Designing a minibinder against bacterial methionine--tRNA ligase

This site on bacterial methionine--tRNA ligase mixes greasy leucine, methionine and phenylalanine side chains with charged groups and exposed backbone. A binder has to cover nonpolar surface without stranding polar groups that would otherwise be satisfied by water. The starting binder has 64 residues, forming two helices joined by a loop.

Target sequence, possibly one domain of the enzyme: MSEAGKTEPVVPHPPTPPAAPAQAAQATIEDFQRLAFRVGIITAAADHPNADRLLVLTVDIGEGQPRQVVAGIRGSYEAASLVGKHVVVVANLKPAMLRGVESQGMVLAASDGTSLVLVSPEKPVPAGRPVK

Starting binder: SEEERERKAADLASLKEQLEYYRYLARQVAASPNYSPVLYQVLQGWIDLFEDEIEDLEEELAAQ

Backbone model:
């Protein structure tokens, strides 16, 4: 799967000139700290009712209530295999709606060239601990 | 059904609106003098997911 090669769909907004100075800039620690990365533990997972690529995850990130997180990993994981798995959650994103199901965060994954592989702490870490 | 078709059309509009929002944020991050590869990649992850779901949903609607 090539994530970088996808063409952009037509958008309703007027086009603006893209700005891509990526090769000239370094991240500051302040920019990095704008994202809240947390250890999460998947406590339940199910197929998305409407979308063949998506799983709906229930993730404990130490808040007293679990989060619902929608992830595009269905081709790489079976829902039942995920219960108990530790993941890294981006916890301070605006909620997104994915075909009628709300996602209250994002789990991190990497591609190995053919599959998506979840990012996980190497050793057990309590739910909700920050990832820096 | 008519209700299913209407639901799919509403889902498609929602996905497109969200895709535009995340593309806007990615442009702001890319324009930052303090570019963050991690933040940019997180936003690209959402963008890729929305693009894939839009393609699938458009195919479903065209097959109706």
């Amino acid at each position: 799967m090539s994530e970088a090669g996808k063409t952009e769909p037509v958008v309703p907004h007027p086009p603006t000139p893209p700005a891509a100075p990526a090769q000239a800039a370094q991240a500051t620690i302040e920019d990095f700290q704008r994202l809240a990365f947390r250890v999460g533990i998947i406590t339940a997972a199910a197929d998305h009712p409407n979308a063949d690529r998506l799983l709906v995850l229930t993730v404990d990130i130490g808040e007293g209530q679990p989060r619902q997180v929608v992830a595009g990993i269905r081709g790489s994981y079976e829902a039942a295999s995920l219960v108990g798995k530790h993941v890294v959650v981006v916890a301070n994103l605006k909620p997104a709606m994915l075909r009628g199901v709300e996602s209250q965060g994002m789990v991190l994954a990497a591609s190995d060239g053919t599959s998506l592989v979840l990012v996980s702490p190497e050793k057990p870490v309590p739910a909700g601990r920050p990832v820096k | 059904s008519e209700e299913e078709r209407e639901r799919k059309a509403a889902d498609l509009a929602s996905l497109k609106e969200q895709l535009e929002y995340y593309r806007y944020l990615a442009r702001q991050v890319a324009a930052s003098p303090n570019y963050s590869p991690v933040l940019y990649q997180v936003l690209q992850g959402w963008i890729d997911l929305f693009e894939d779901e839009i393609e699938d949903l458009e195919e479903e609607l065209a097959a109706q």

All structures and outcomes here come from computation, and none from experiment. Each candidate is made from, and compared with, the baseline, meaning the best design so far.

1. Q: Binder loop residue Y35 rests against target A25. What does Y35V do? A: The predicted effect is neutral, and the baseline stays. Valine only grazes target A25 and D31, while binder L15 gains contact with target L98. The aromatic ring appears dispensable here.

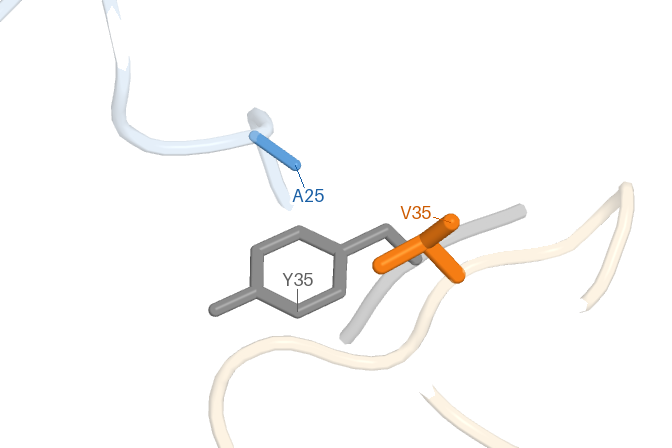
Y35V is shown near target A25, with the old side chain gray, the new one orange and the target blue. Dashes in these pictures mark polar contacts in a single prediction; only those that persist from model to model count as bonds in the text.

2. Q: In the binder's second helix, E53 lies against target L54. How does E53G fare? A: It underperforms badly in silico and is dropped. The model finds no dependable binding arrangement. Glycine leaves no side chain to cover L54 and tends to loosen helices, and either could explain the loss.

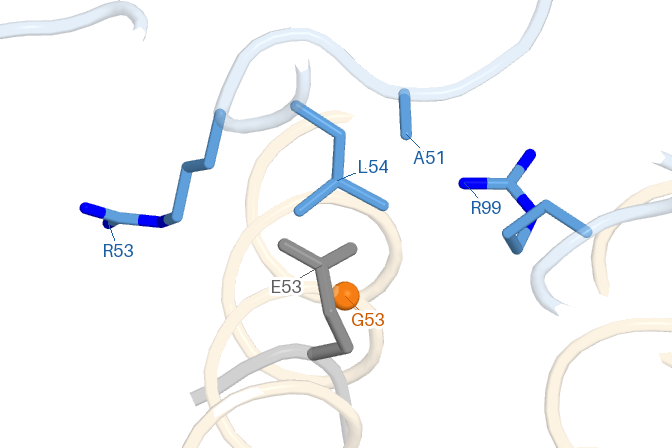
E53G is shown with target A51, R53, L54 and R99.

3. Q: Q18, in the binder's first helix, touches target M97 and hydrogen bonds to its backbone. What follows from Q18N? A: The substitution is expected to hurt, so Q18 stays. The candidate's placement is uncertain. Asparagine keeps the amide but is one carbon shorter, probably too short to reach the same backbone partner.

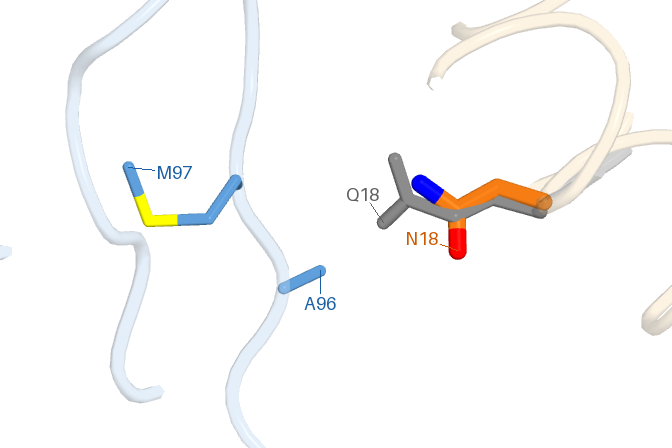
Q18N is shown with target A96 and M97.

4. Q: In the binder loop, Y35 contacts target A25 and S36 brushes target D31. What about Y35P+S36D? A: The pair is computed to be strongly unfavorable and is discarded. No reliable complex emerges. Proline may distort the loop, and aspartate may repel D31, but this candidate cannot separate the two effects.

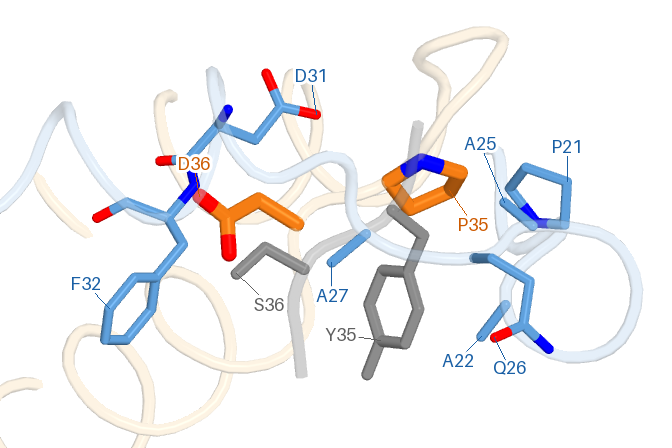
Y35P+S36D is shown with target residues including P21, A25, A27 and D31.

5. Q: V29, in the binder's first helix, has no lasting contact with the target. What does V29N change? A: The predicted effect is positive, and V29N enters the baseline. Asparagine makes no lasting contact either, so the interface contacts do not explain the gain.

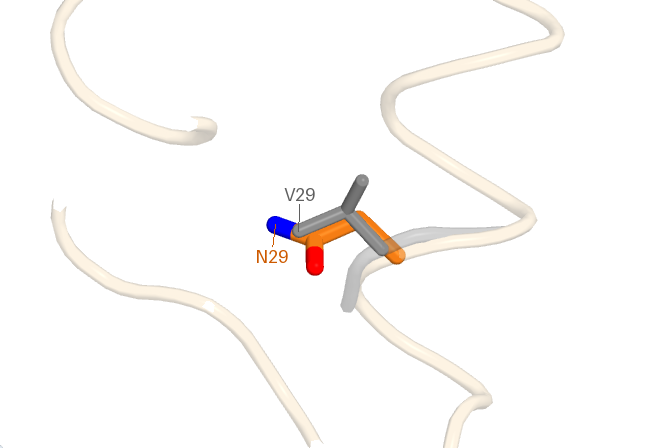
V29N is shown with no target residue near enough to draw.

6. Q: Binder L15, in the first helix, skims target M97, L98 and R99. How does L15F compare? A: This candidate is far less likely to bind, by the model, and is set aside. It has no well-defined position on the target. A rigid, bulkier ring may not fit beside this target segment.

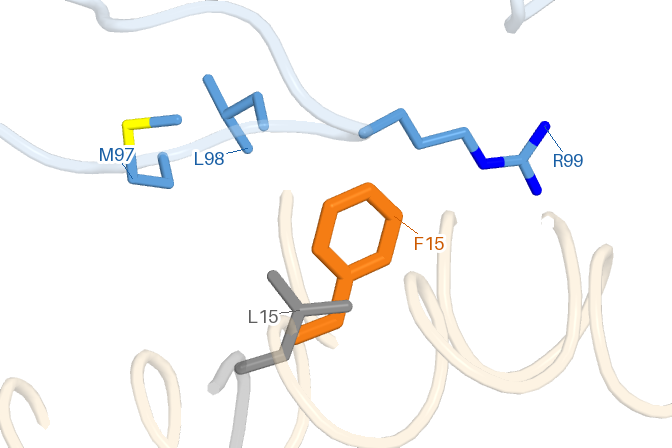
L15F is shown with target M97, L98 and R99.

7. Q: In the binder's second helix, V38 meets target D31, F32 and L35, while F50 covers target L98. What comes of V38I+F50L? A: The predicted effect is strongly negative, and neither is kept. The binder shifts, I38 adds target A27 and F37, and binder L15 reaches target R99, but L50 hardly meets L98. Poorer coverage of L98 is a plausible cause, though the pair alone cannot establish it.

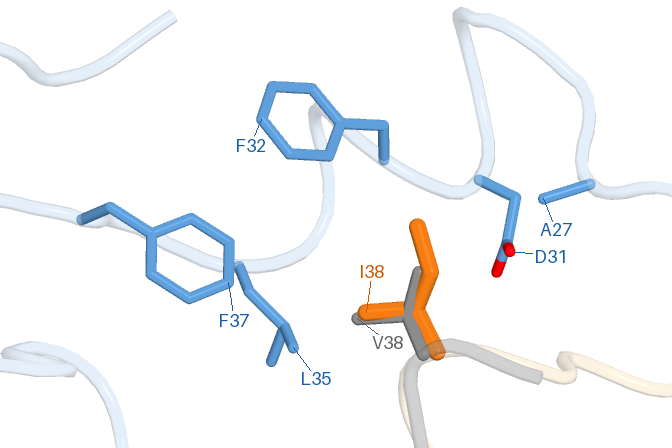
V38I is shown with target A27, D31, F32, L35 and F37.

8. Q: Along the binder's second helix, E53 touches target L54 and E60 forms a salt bridge with target R99. What does E53K+E60I do? A: It is expected to hurt greatly, so the baseline holds. The model cannot place this candidate with assurance. Removing two negative charges and adding a positive one probably suits target R53 and R99 poorly, although neither substitution is isolated.

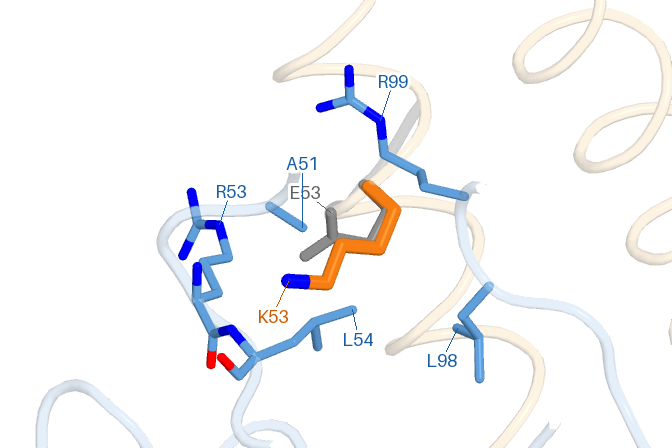
E53K is shown with target A51, R53, L54, L98 and R99.

9. Q: Binder V38 sits against target D31, F32 and L35. What happens with V38I alone? A: It performs about like the baseline in silico and is not adopted. Isoleucine keeps those contacts and adds target A27, suggesting room for an extra carbon. The loss in candidate 7 therefore points to F50L, alone or in combination.

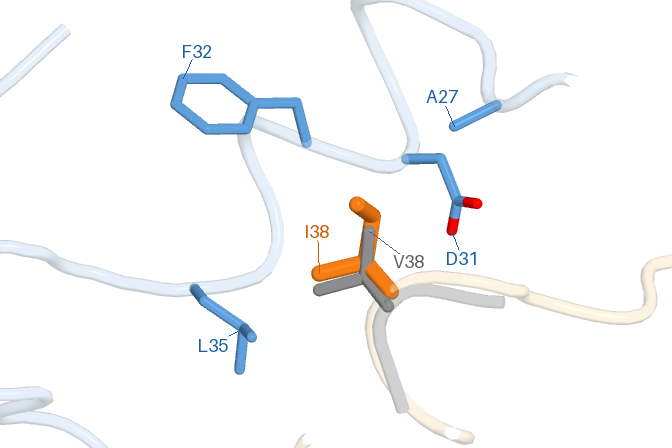
V38I is shown with target A27, D31, F32 and L35.

10. Q: Binder E60, near the end of the second helix, pairs with target R99. How does E60D fare? A: It is computed to be unfavorable, and E60 remains. D60 holds no steady contact, the binder moves, and binder E53 takes up a salt bridge with R99. The charge is unchanged, so glutamate's extra reach seems to matter.

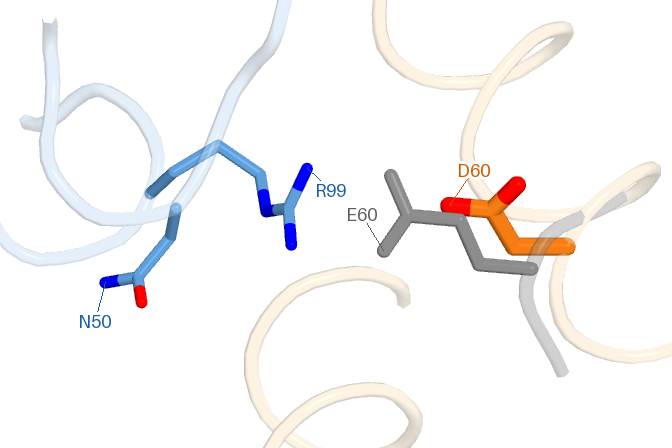
E60D is shown with target N50 and R99.

11. Q: L49, in the binder's second helix, nestles against target L54 and L98. What is the effect of L49K? A: By the model, the candidate is much less likely to bind, and it is dropped. No trustworthy arrangement is found. Burying a charge between two leucines is probably costly, and the target's nearby arginines may add repulsion.

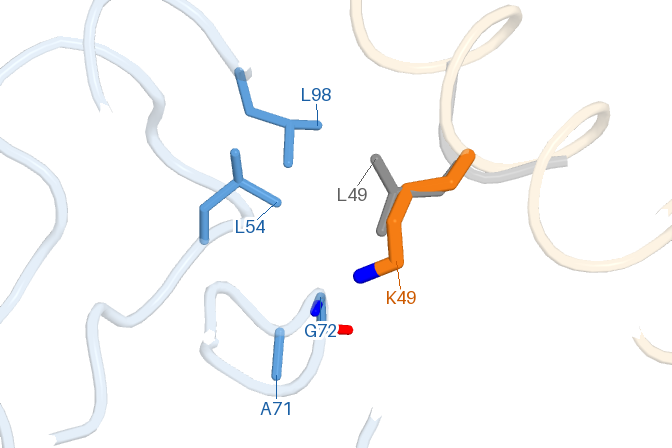
L49K is shown with target L54, A71, G72 and L98.

12. Q: Binder Y22, in the first helix, makes glancing contact with target A96. What does Y22D bring? A: Little change is predicted, and the baseline stands. D22 has no persistent target partner, while the binder shifts and its V38 gains a backbone hydrogen bond to target D31. The tyrosine seems peripheral to the interface.

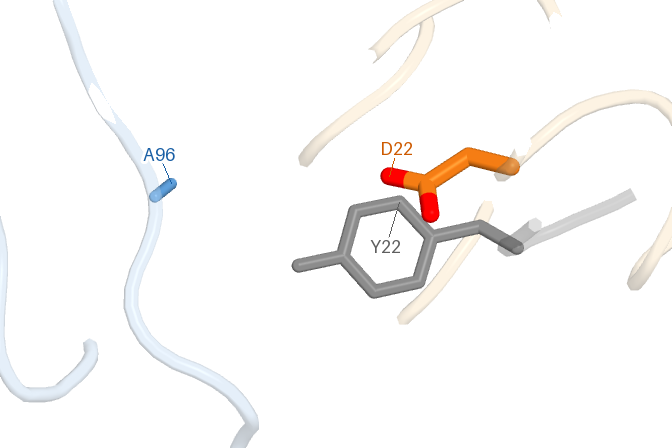
Y22D is shown with target A96.

13. Q: In the binder's second helix, L57 leans on target R99. How does L57Y compare? A: It underperforms by a wide margin in silico and is not kept. Its bound position is unresolved. The larger tyrosine may crowd R99, which also has to pair with binder E60.

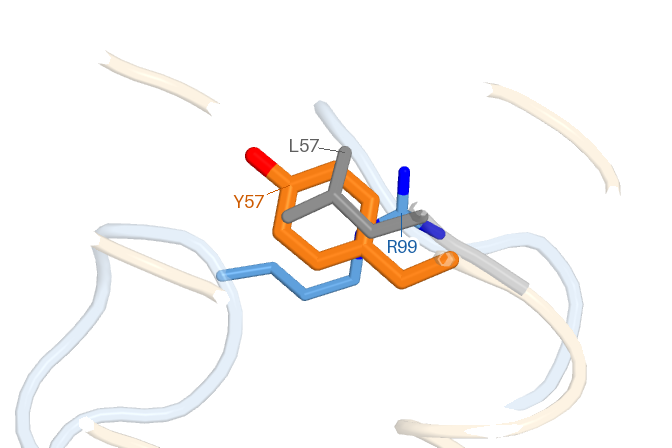
L57Y is shown with target R99.

14. Q: In the binder's first helix, L15 lightly touches target M97, L98 and R99, and A30 has no regular target contact. What about L15I+A30N? A: The predicted effect is negative, so both are left behind. I15 skims only M97 and R99, N30 finds no partner, and the binder shifts, with its E53 pairing with R99. Isoleucine's different branching may alter the fit, but A30N could also contribute.

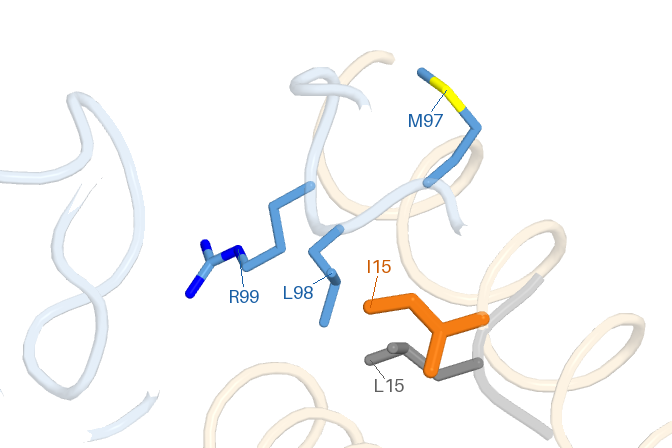
L15I is shown with target M97, L98 and R99.

15. Q: In the current baseline, binder loop residue S36 hydrogen bonds to target D31. What does S36N do? A: It is computed to be strongly favorable and joins V29N in the baseline. N36 lies against D31 and hydrogen bonds to its backbone, while binder L49 loses contact with target L54. The longer, neutral amide probably anchors the loop better. It can also donate a hydrogen bond, unlike the aspartate side chain in candidate 4.

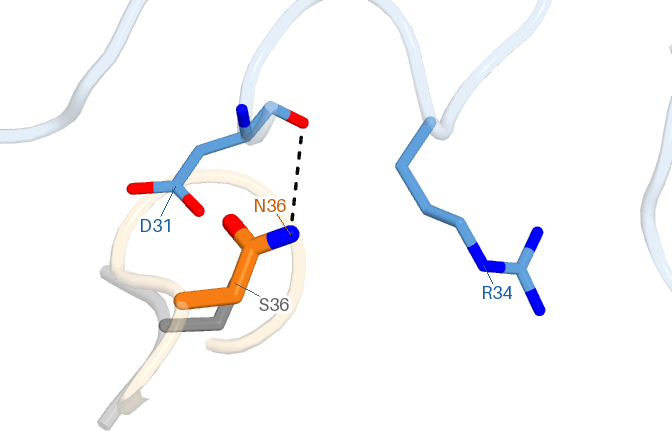
S36N is shown with target D31 and R34.

16. Q: Binder S14, in the first helix, grazes target M97, and binder E53 contacts target L54. What follows from S14T+E53V? A: The pair is expected to help, and both are carried forward. T14 still only grazes M97, whereas V53 fits against target R53, L54 and R99. Valine may suit the leucine and the nonpolar stems of the arginines, but neither substitution is tested alone, so the credit stays with the pair.

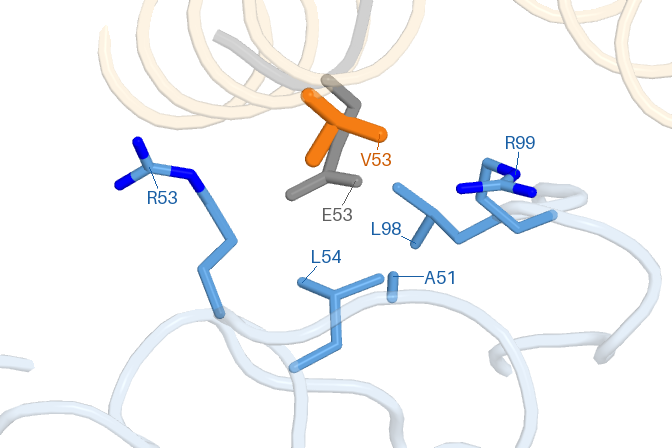
E53V is shown with target A51, R53, L54, L98 and R99.

17. Q: Binder V38 now contacts target D31, F32 and F37. On the same helix, binder D52 touches target R53 and forms a salt bridge with it. How does V38I+D52M fare? A: The pair is computed to be neutral and is not adopted. I38 trades F37 for target A27, M52 touches R53 without the charge pairing, and binder V53 loses its contact with that arginine. The bridge may be expendable because binder D56 can also pair with R53.

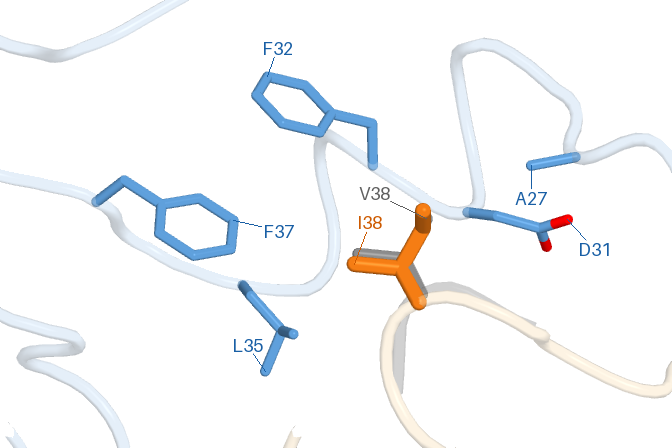
V38I is shown with target A27, D31, F32, L35 and F37.

18. Q: With binder V38 against target D31, F32 and F37, what does V38I alone do in this baseline? A: The candidate is about as likely to bind, by the model, so valine stays. Isoleucine keeps those partners and adds target A27, while binder Y35 loses target P21. Again, the extra carbon seems to fit without adding value.

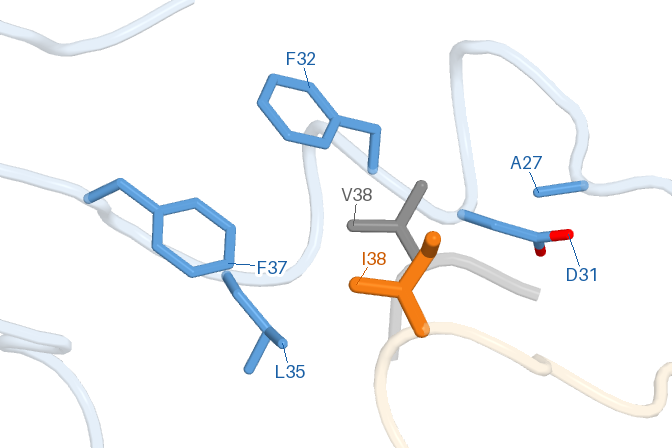
V38I is shown with target A27, D31, F32, L35 and F37.

19. Q: In the binder's second helix, V38 meets target D31, F32 and F37, and E58 has no sustained target contact. What comes of V38I+E58K? A: It roughly ties the baseline in silico and is not kept. I38 contacts target A27, D31 and F37, binder T14 settles against target M97, and binder Y35 loses target P21. K58 has no steady partner, which may explain why the charge reversal is tolerated.

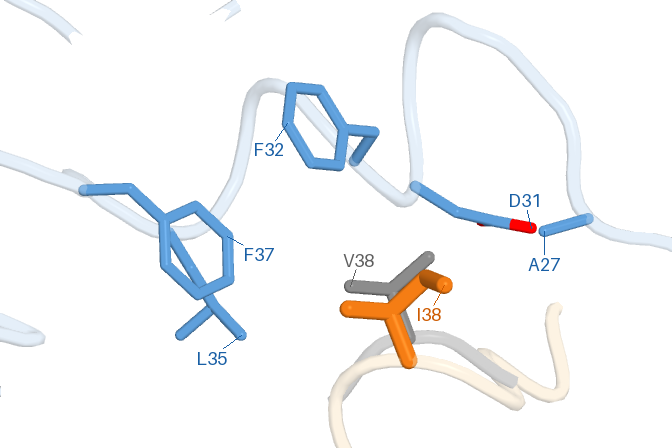
V38I is shown with target A27, D31, F32, L35 and F37.

The best design overall is candidate 16, carrying S14T+V29N+S36N+E53V. It far outperforms the starting binder in silico, and the model is confident in its interface.

Final binder: SEEERERKAADLATLKEQLEYYRYLARQNAASPNYNPVLYQVLQGWIDLFEDVIEDLEEELAAQ

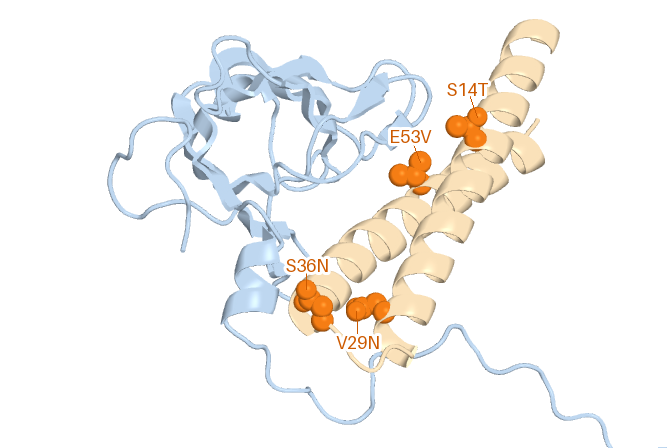
The final complex is shown with the target pale blue, the binder pale orange and the side chains of S14T+V29N+S36N+E53V as orange spheres.

The predictions favor a nonpolar face along the binder's second helix. Binder V38 meets target D31, F32 and F37, and isoleucine serves about equally well. Binder L49 and F50 cover target L98, binder V53 sits among target R53, L54 and R99, and binder L57 supports R99. Binder V42 and W46 both contact target M106, although neither is varied.

Around that face, the predictions favor polar groups with suitable reach: asparagine at binder position 36 for the backbone of target D31, glutamine at 18 for the backbone of target M97, and glutamate at 60 for target R99. Binder D11 also pairs with R99, and binder D52 and D56 pair with target R53, though the D52 bridge looks replaceable. Asparagine at binder position 29 is favored for reasons the contacts do not reveal.

In the binder, the predictions argue against shortening Q18 or E60, placing aromatic rings at 15 or 57, and introducing lysine at 49 or glycine at 53. Paired substitutions add more tentative warnings against shrinking F50, combining proline at 35 with aspartate at 36, and making the surface that faces the target's arginines more positive.